# Refining a minibinder against a grass Rx N-terminal domain

The surface covered by the binder was a helical face of an Rx N-terminal domain-containing protein from the grasses (Poaceae). It combined exposed hydrophobic side chains with several arginines and acidic residues. An 89-residue minibinder lay across it, making contact through an N-terminal loop and its first, second and fourth helices.

Target sequence: MDQGMELRGCVCRIKSSALELLSMEEDLVTDLDDDLCDLVRRDLQLKATFLYIDLSRVIAHNECEERREEITLLANDFFYFMDELGDAVASRSVSVVKVCYGNTARALRKVVAAIAPAAAA

Starting binder sequence: SNSYLKKLEKVISKEDLDKLLFYADMILHAKESGDPDLAEEFAKKLKNLVQPIFEAFIEKMKKDDDDDDDEDNLEYLLLVIKYFKKYIQ

Backbone model:
């Protein structure tokens, strides 16, 4: 398997998933019954899972130790806020969801910026 | 954390997961490159892999109906399949 193509695919998928997540705020704050809330939380967990897989591959393939460490720290912050966001959605509090979503979105944007290959190289 | 991977490993093998991720990568690449024939090629590969994965899991459930986790794992597998099928759209 071509590792260069695999890495480009991971980056593309990360950017695609990030765009989806960054457009989701209204879906998370809309009135949710129990079934829809569970579906939304499962969707967030699934997105986090595939982002974890893709980011782990991006980190593992980066030859620069300083950049690996930077991306790892940013990714850990993102996953922390994703977990908090899932709990916030379960609380059904619009204000808590908005705060947690904002934190998640900011952390996600930092991750996406850190994996941009042309500007860093 | 590893909790993400542990749940996923219950419903899909690492080999199949890696193949599905590769097919999704190629579909995204093909769409960004404006190559619909390439996108369709890998969409077909993705569909052809997903169907046997689902059928094998259903067959496992029929043979081992004492597994308490099978219904939860089936629901999760369906979400995983839905995740990958969105790249075909």
């Amino acid at each position: 398997m071509d590792q260069g193509m695999e890495l480009r695919g991971c980056v593309c998928r990360i950017k695609s998933s990030a765009l989806e997540l960054l457009s989701m705020e209204e879906d998370l704050v809309t009135d949710l019954d129990d079934d829809l809330c569970d579906l939304v939380r499962r969707d967030l967990q699934l997105k986090a899972t595939f982002l974890y897989i893709d980011l782990s591959r991006v980190i593992a393939h980066n030859e620069c130790e300083e950049r690996r460490e930077e991306i790892t720290l940013l990714a850990n912050d993102f996953f922390y806020f994703m977990d908090e966001l899932g709990d916030a959605v379960a609380s059904r509090s619009v204000s808590v969801v908005k705060v947690c979503y904002g934190n998640t979105a900011r952390a996600l944007r930092k991750v996406v910026a850190a994996i941009a290959p042309a500007a860093a190289a | 954390s590893n909790s993400y991977l542990k749940k996923l490993e219950k419903v899909i093998s690492k080999e199949d997961l890696d193949k599905l991720l590769f097919y999704a990568d190629m579909i995204l690449h093909a769409k960004e490159s404006g190559d619909p024939d390439l996108a369709e090629e890998f969409a077909k590969k993705l569909k052809n892999l997903v169907q046997p994965i689902f059928e094998a899991f259903i067959e496992k459930m029929k043979k081992d109906d004492d597994d308490d986790d099978d219904e939860d794992n089936l629901e999760y597998l369906l979400l995983v399949i839905k995740y990958f099928k969105k790249y075909i759209q």

All structures and effects described here came from computer models, and none was checked by experiment. Each step altered the reference, meaning the best design so far, and was compared with it.

## 1. Position 75

With E to K at position 75, the binder was predicted to bind more tightly. In helix 4, E75 had formed a salt bridge with target R42. The lysine paired with target D38 instead and rested against R42 despite their like charges. Binder D72 and Y76 also gained hydrogen bonds to target R42 and T49, so the benefit may have come partly from neighbors. This variant became the reference.

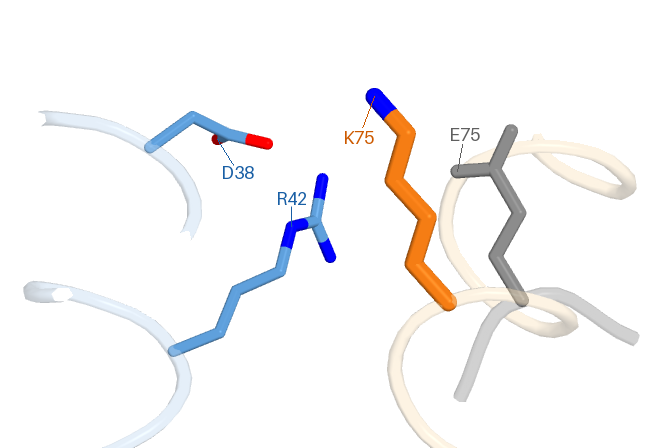
E to K at position 75 beside target D38 and R42, with the old side chain gray, the new one orange and target residues blue. These views use one predicted model apiece and draw its polar contacts as dashes; only those that persist from model to model count as bonds in the text.

## 2. Positions 18, 25 and 83

D to E at position 18, D to H at position 25 and Y to M at position 83 were predicted to destabilize the complex severely. The two helix 2 aspartates had paired with target R57 and R13, while Y83 in helix 4 had covered target L46 and F50. The variant had no reliable placement, leaving the cost of each substitution unknown.

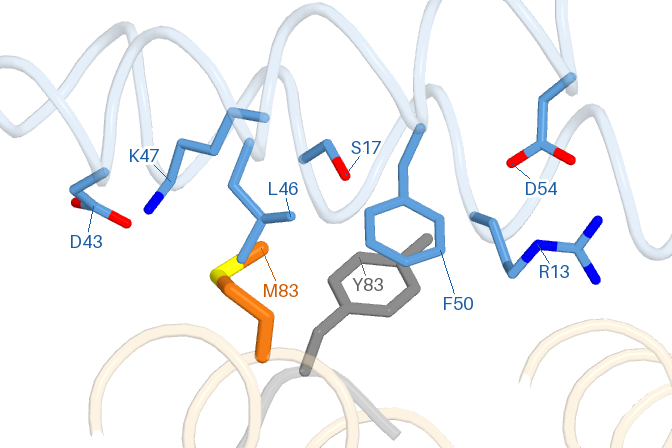
Y to M at position 83 near target R13, L46 and F50.

## 3. Position 4

Y to R at position 4 made the modelled interface deteriorate. The loop tyrosine had nestled among target A48, T49, Y52 and F79 and hydrogen-bonded to D83. Arginine formed a salt bridge with D83 but packed only against T49, suggesting that the charge pair did not repay the lost aromatic contacts. The reference kept its tyrosine.

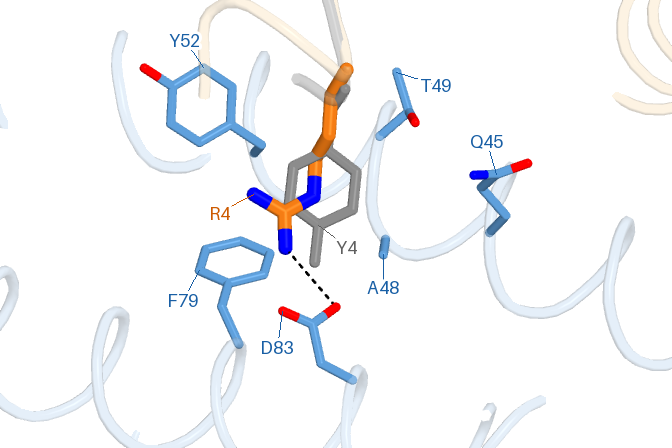
Y to R at position 4 among target T49, Y52, F79 and D83.

## 4. Positions 8 and 24

The binder was predicted to bind far more weakly with L to D at position 8 and A to L at position 24. L8 in helix 1 had leaned on target T49, and A24 in helix 2 had just grazed target R13. No dependable binding arrangement emerged. Burying a charge or crowding R13 could each have contributed.

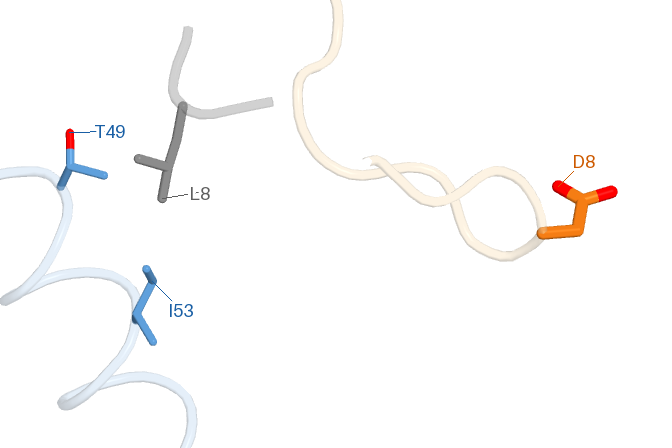
L to D at position 8 near target T49 and I53, with the variant overlaid on the earlier pose.

## 5. Positions 4 and 22

Y to F at position 4 and F to L at position 22 caused the modelled interface to deteriorate sharply. Lacking a hydroxyl, F4 could not hydrogen-bond to target D83, and it shifted toward Q45 and L46, away from Y52 and F79. L22 lost the faint contact with target M5. Binder K7 and L8 also let go, suggesting that the N-terminal region had slipped.

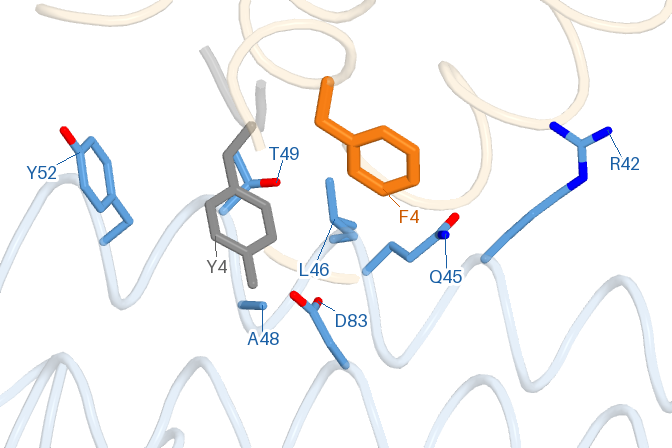
Y to F at position 4 with target Q45, L46, T49, Y52 and D83.

## 6. Positions 2 and 29

N to V at position 2 and H to E at position 29 were predicted to weaken binding. The loop asparagine had touched target Y52, whereas valine found no lasting partner. E29 in helix 2 preserved the contact with target M5 and added a salt bridge to R8, but that did not make the pair worth keeping.

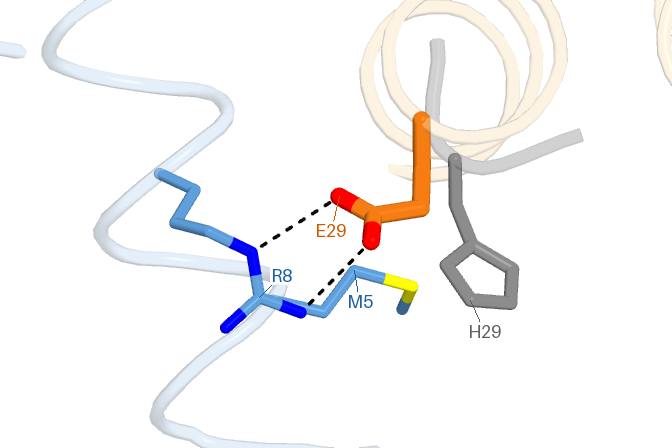
H to E at position 29 beside target M5 and R8.

## 7. Positions 4 and 72

Y to S at position 4 and D to W at position 72 were predicted to destabilize the complex greatly. The small serine only brushed target Q45 and T49. In helix 4, W72 still lay against target R42 but lacked the aspartate's salt bridge and backbone hydrogen bond. Binder K75 also parted from target D38, so two separate regions lost contacts.

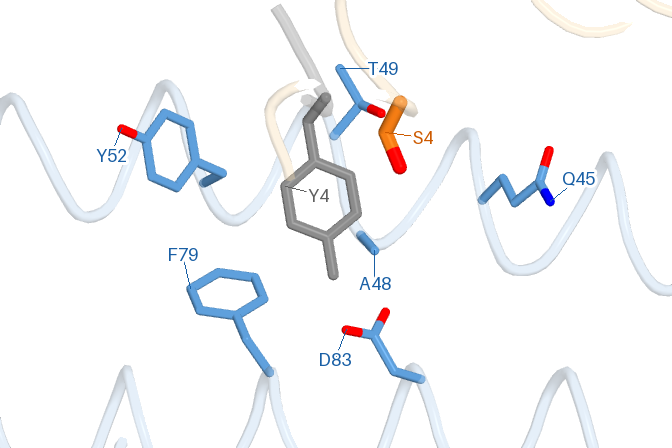
Y to S at position 4 near target Q45, T49, Y52 and D83.

## 8. Positions 8, 25 and 79

Combining L to V at position 8, D to E at position 25 and L to Y at position 79 gave much weaker predicted binding. The original residues had met target T49, R13, and L39 with R42, respectively. The model could not position the variant with confidence. Each substitution preserved charge, so altered size or shape was a plausible cause.

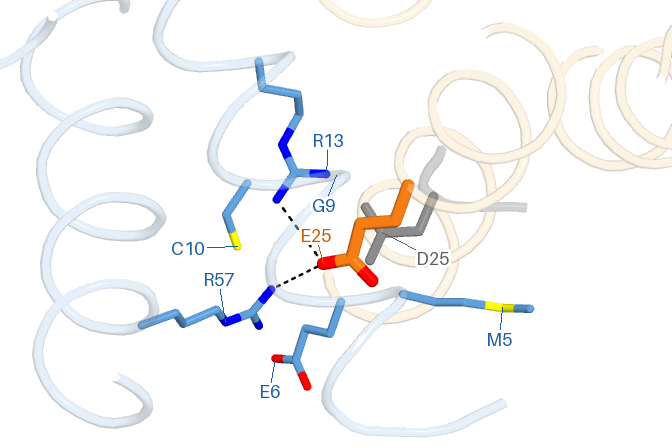
D to E at position 25 near target G9, C10 and R13.

## 9. Position 75

After K to Y at position 75, the modelled interface deteriorated. The neutral ring could not replace the salt bridge to target D38 and hardly reached R42, while binder D72 lost its backbone hydrogen bond to R42. Lysine's long, flexible chain seemed the better fit, and it stayed.

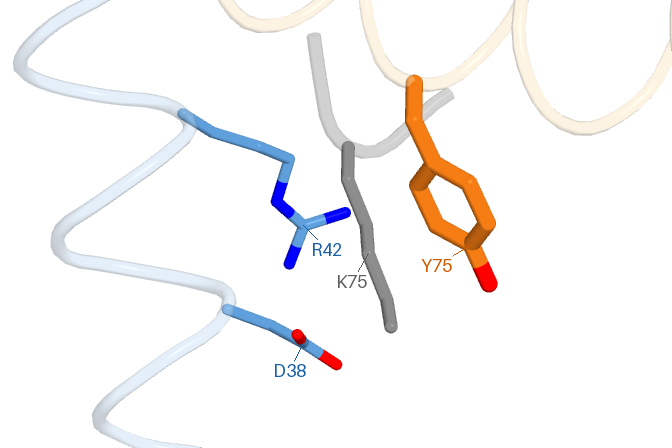
K to Y at position 75 beside target D38 and R42.

## 10. Positions 4, 25 and 84

Y to K at position 4, D to E at position 25 and F to L at position 84 were predicted to destabilize the complex markedly. They removed the rings that had met target Y52 and F50 and lengthened the acid paired with target R13. With no trustworthy model of the complex, these effects could not be separated.

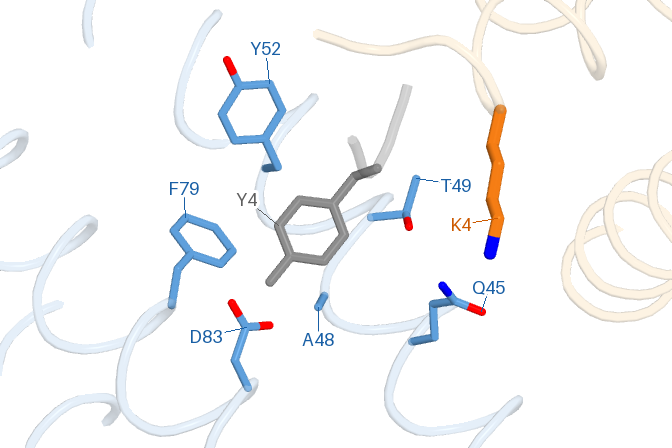
Y to K at position 4 near target Y52, F79 and D83, with the variant overlaid on the earlier pose.

## 11. Positions 7, 26 and 86

A variant with K to P at position 7, M to H at position 26 and K to R at position 86 was predicted to bind much more weakly. P7 retained little contact with target Q45 and may have strained helix 1. H26 no longer held target M5. In helix 4, R86 hydrogen-bonded to target S17 in place of the lysine's salt bridge with E20.

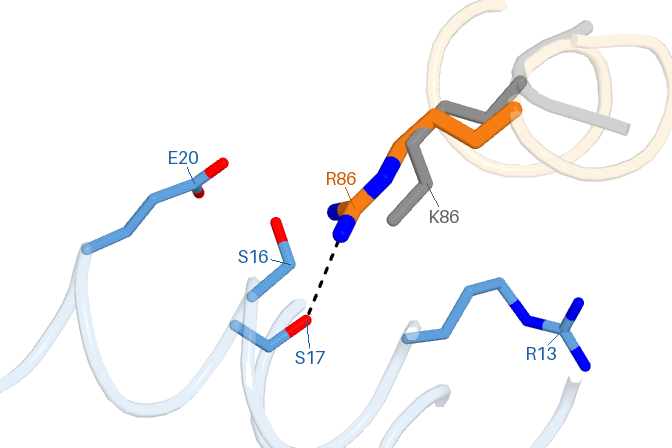
K to R at position 86 near target S17 and E20, with the old binder overlaid on the new pose.

## 12. Positions 5, 17 and 28

With L to T at position 5 and L to V at positions 17 and 28, the modelled interface improved. T5 in helix 1 still packed against target Y52 and I53. In helix 2, V28 kept target C12, while V17 only skimmed target F50. Binder L21 gained contact with target R13, but binder K14 approached the like-charged target R57. The contacts offered no clear explanation for the gain. All three substitutions entered the reference.

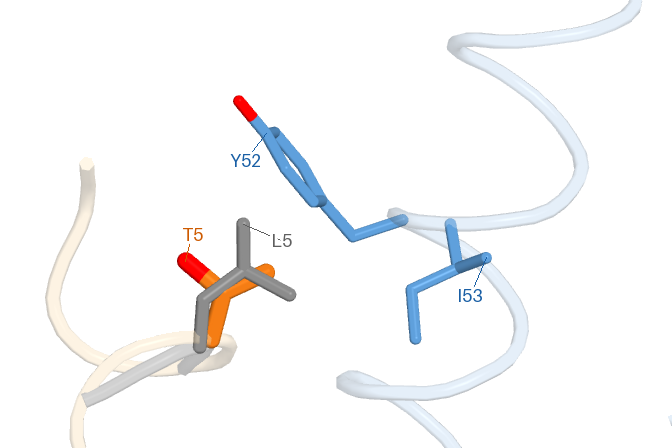
L to T at position 5 against target Y52 and I53.

## 13. Positions 32, 72 and 86

E to K at position 32, D to L at position 72 and K to L at position 86 were predicted to weaken binding drastically. The old side chains had formed salt bridges with target R8, R42 and E20. Reversing one charge and removing two probably spoiled that complementarity, and the binder found no convincing position.

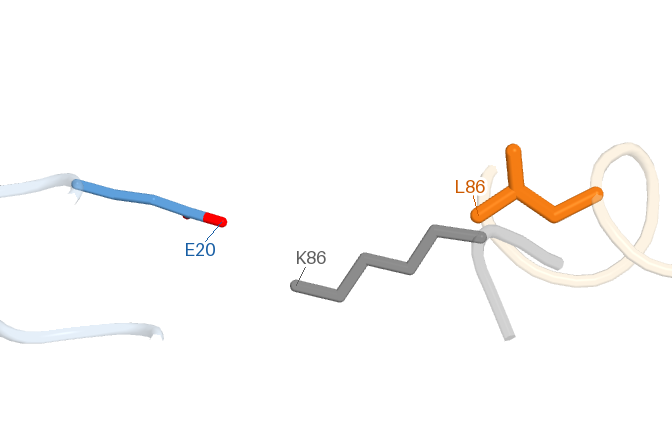
K to L at position 86 beside target E20, with the variant overlaid on the earlier pose.

## 14. Positions 2, 4 and 21

N to F at position 2, Y to L at position 4 and L to Y at position 21 were predicted to destabilize the complex. F2 lost hold of target Y52. L4 retained Y52 and F79 and gained a backbone hydrogen bond to T49, but gave up D83. Y21 in helix 2 extended its reach to target I53, D54 and R57, yet that broader contact did not rescue the combination.

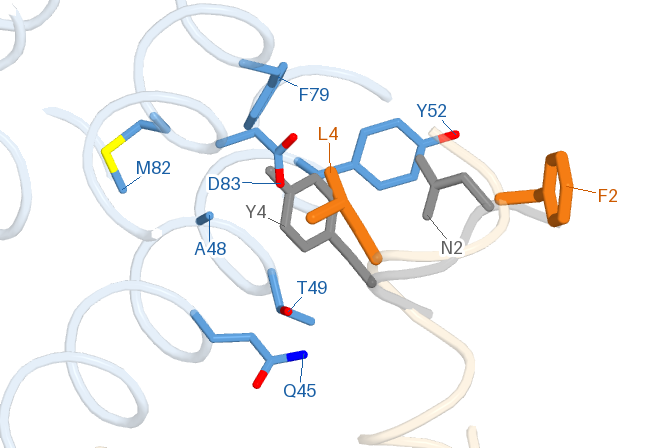
Y to L at position 4 and N to F at position 2 near target T49, Y52, F79 and D83.

## 15. Positions 5, 22 and 84

The modelled interface deteriorated badly with T to E at position 5, F to I at position 22 and F to Y at position 84. The original residues had faced target Y52 and I53, M5, and F50, respectively. Adding a charge and a hydroxyl at hydrophobic contacts may have been costly, though the variant's placement was too uncertain to tell.

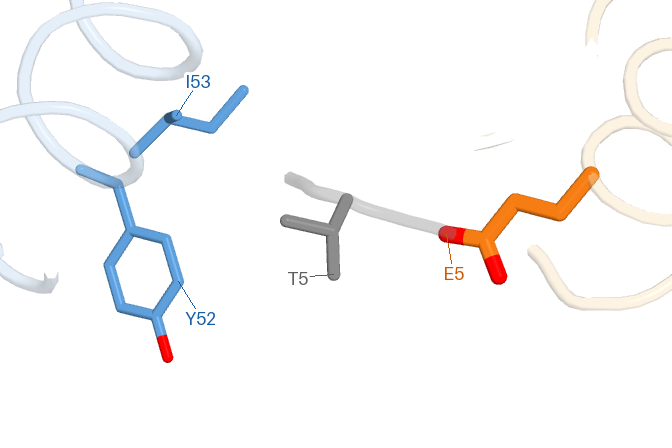
T to E at position 5 near target Y52 and I53, with the variant overlaid on the earlier pose.

## 16. Positions 4 and 87

Given Y to R at position 4 and Y to L at position 87, the binder was predicted to bind far more tightly. Unlike in step 3, R4 packed against target Y52 and F79 while pairing with D83, and its backbone hydrogen-bonded to T49. L87 in helix 4 kept the contact with target R13. Binder F22 settled onto target M5, and binder K14 no longer sat near target R57.

Since arginine alone had fared worse earlier, the gain may have depended on L87 or on the step 12 substitutions. This variant became the reference.

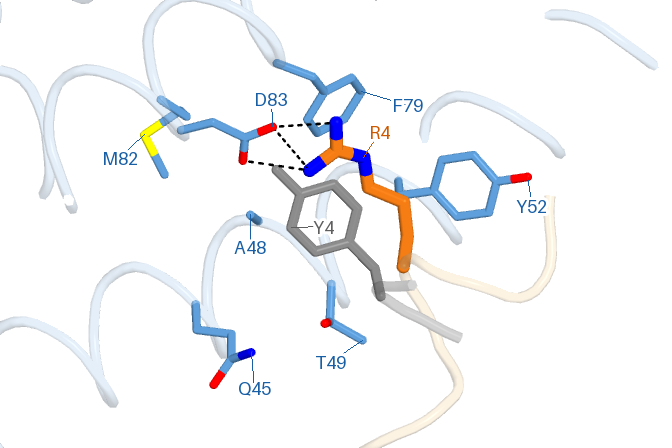
Y to R at position 4 among target T49, Y52, F79 and D83.

## 17. Position 86

K to Y at position 86 was predicted to destabilize the complex severely. It removed the charge that had paired with target E20, and no credible binding arrangement remained. As a lone substitution, it pointed to a real need for this lysine in the model.

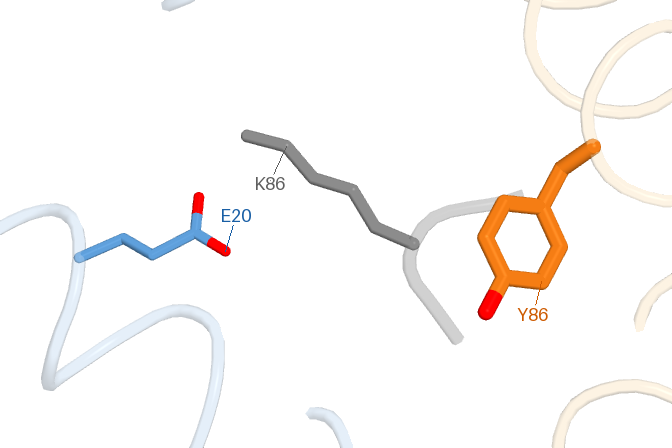
K to Y at position 86 beside target E20, with the variant overlaid on the earlier pose.

## 18. Positions 7, 24 and 25

Predicted binding became far weaker with K to V at position 7, A to H at position 24 and D to N at position 25. K7 had rested on target Q45, and the other two had faced target R13. The variant could not be placed reliably. Added bulk and a missing negative charge beside R13 were possible reasons.

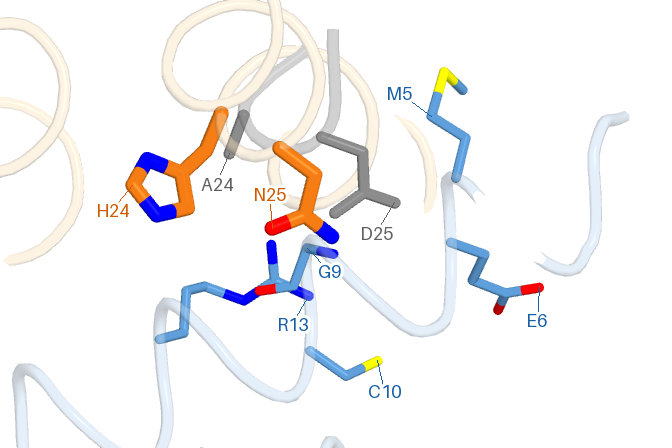
D to N at position 25 and A to H at position 24 near target G9 and R13, with the variant overlaid on the earlier pose.

## 19. Positions 26, 33 and 42

M to H at position 26, S to K at position 33 and F to Y at position 42 left the modelled interface about as good as before. H26 maintained contact with target M5, although binder F22 lost it. Positions 33 and 42 had no persistent target partners before or after. The reference was retained.

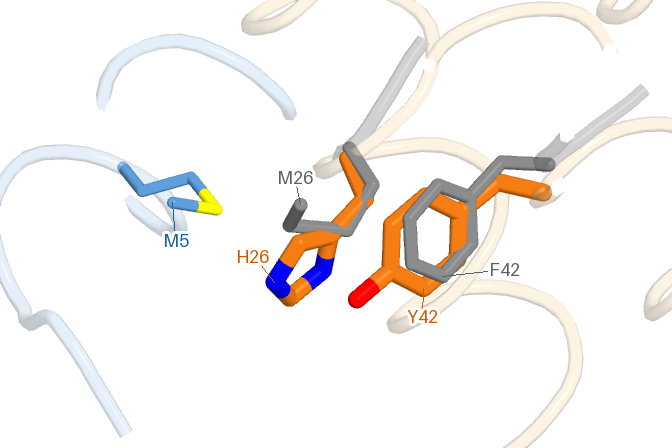
M to H at position 26 and F to Y at position 42, shown with target M5.

## The resulting design

The best design was the step 16 variant, carrying R4, T5, V17, V28, K75 and L87. It had a confidently modelled interface and was predicted to bind far more tightly than the starting binder.

Final binder sequence: SNSRTKKLEKVISKEDVDKLLFYADMIVHAKESGDPDLAEEFAKKLKNLVQPIFEAFIEKMKKDDDDDDDEDNLKYLLLVIKYFKKLIQ

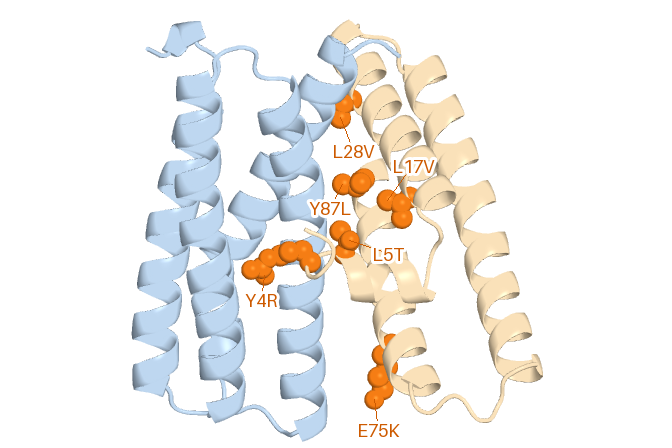
The whole final complex, with the target pale blue, the binder pale orange and side chains that differ from the start as orange spheres.

## What this target wants from a binder

The predictions favored hydrophobic cover for target L46 and F50, supplied by binder L8, Y76, V80, Y83 and F84, with F22, M26 and H29 gathered on target M5. At binder position 4, they favored a large side chain that both packed against target Y52 and F79 and offered a polar group to D83. Tyrosine met that need, as did arginine in the right sequence context. Compact side chains sufficed at positions 5, 17 and 28.

Around these contacts, the favored designs matched charges: binder D18, D25, E32 and D72 faced target R57, R13, R8 and R42, and binder K86 faced target E20. Lysine outperformed glutamate and tyrosine at position 75, although its salt bridge to target D38 was absent from the final model.

The clearest predicted change to avoid was tyrosine in place of K86. Every variant that altered L8, A24, D25 or F84 also fared much worse, though always alongside other substitutions. The models thus argued against crowding target R13, putting charges on hydrophobic contacts, or gaining a salt bridge at the expense of packing.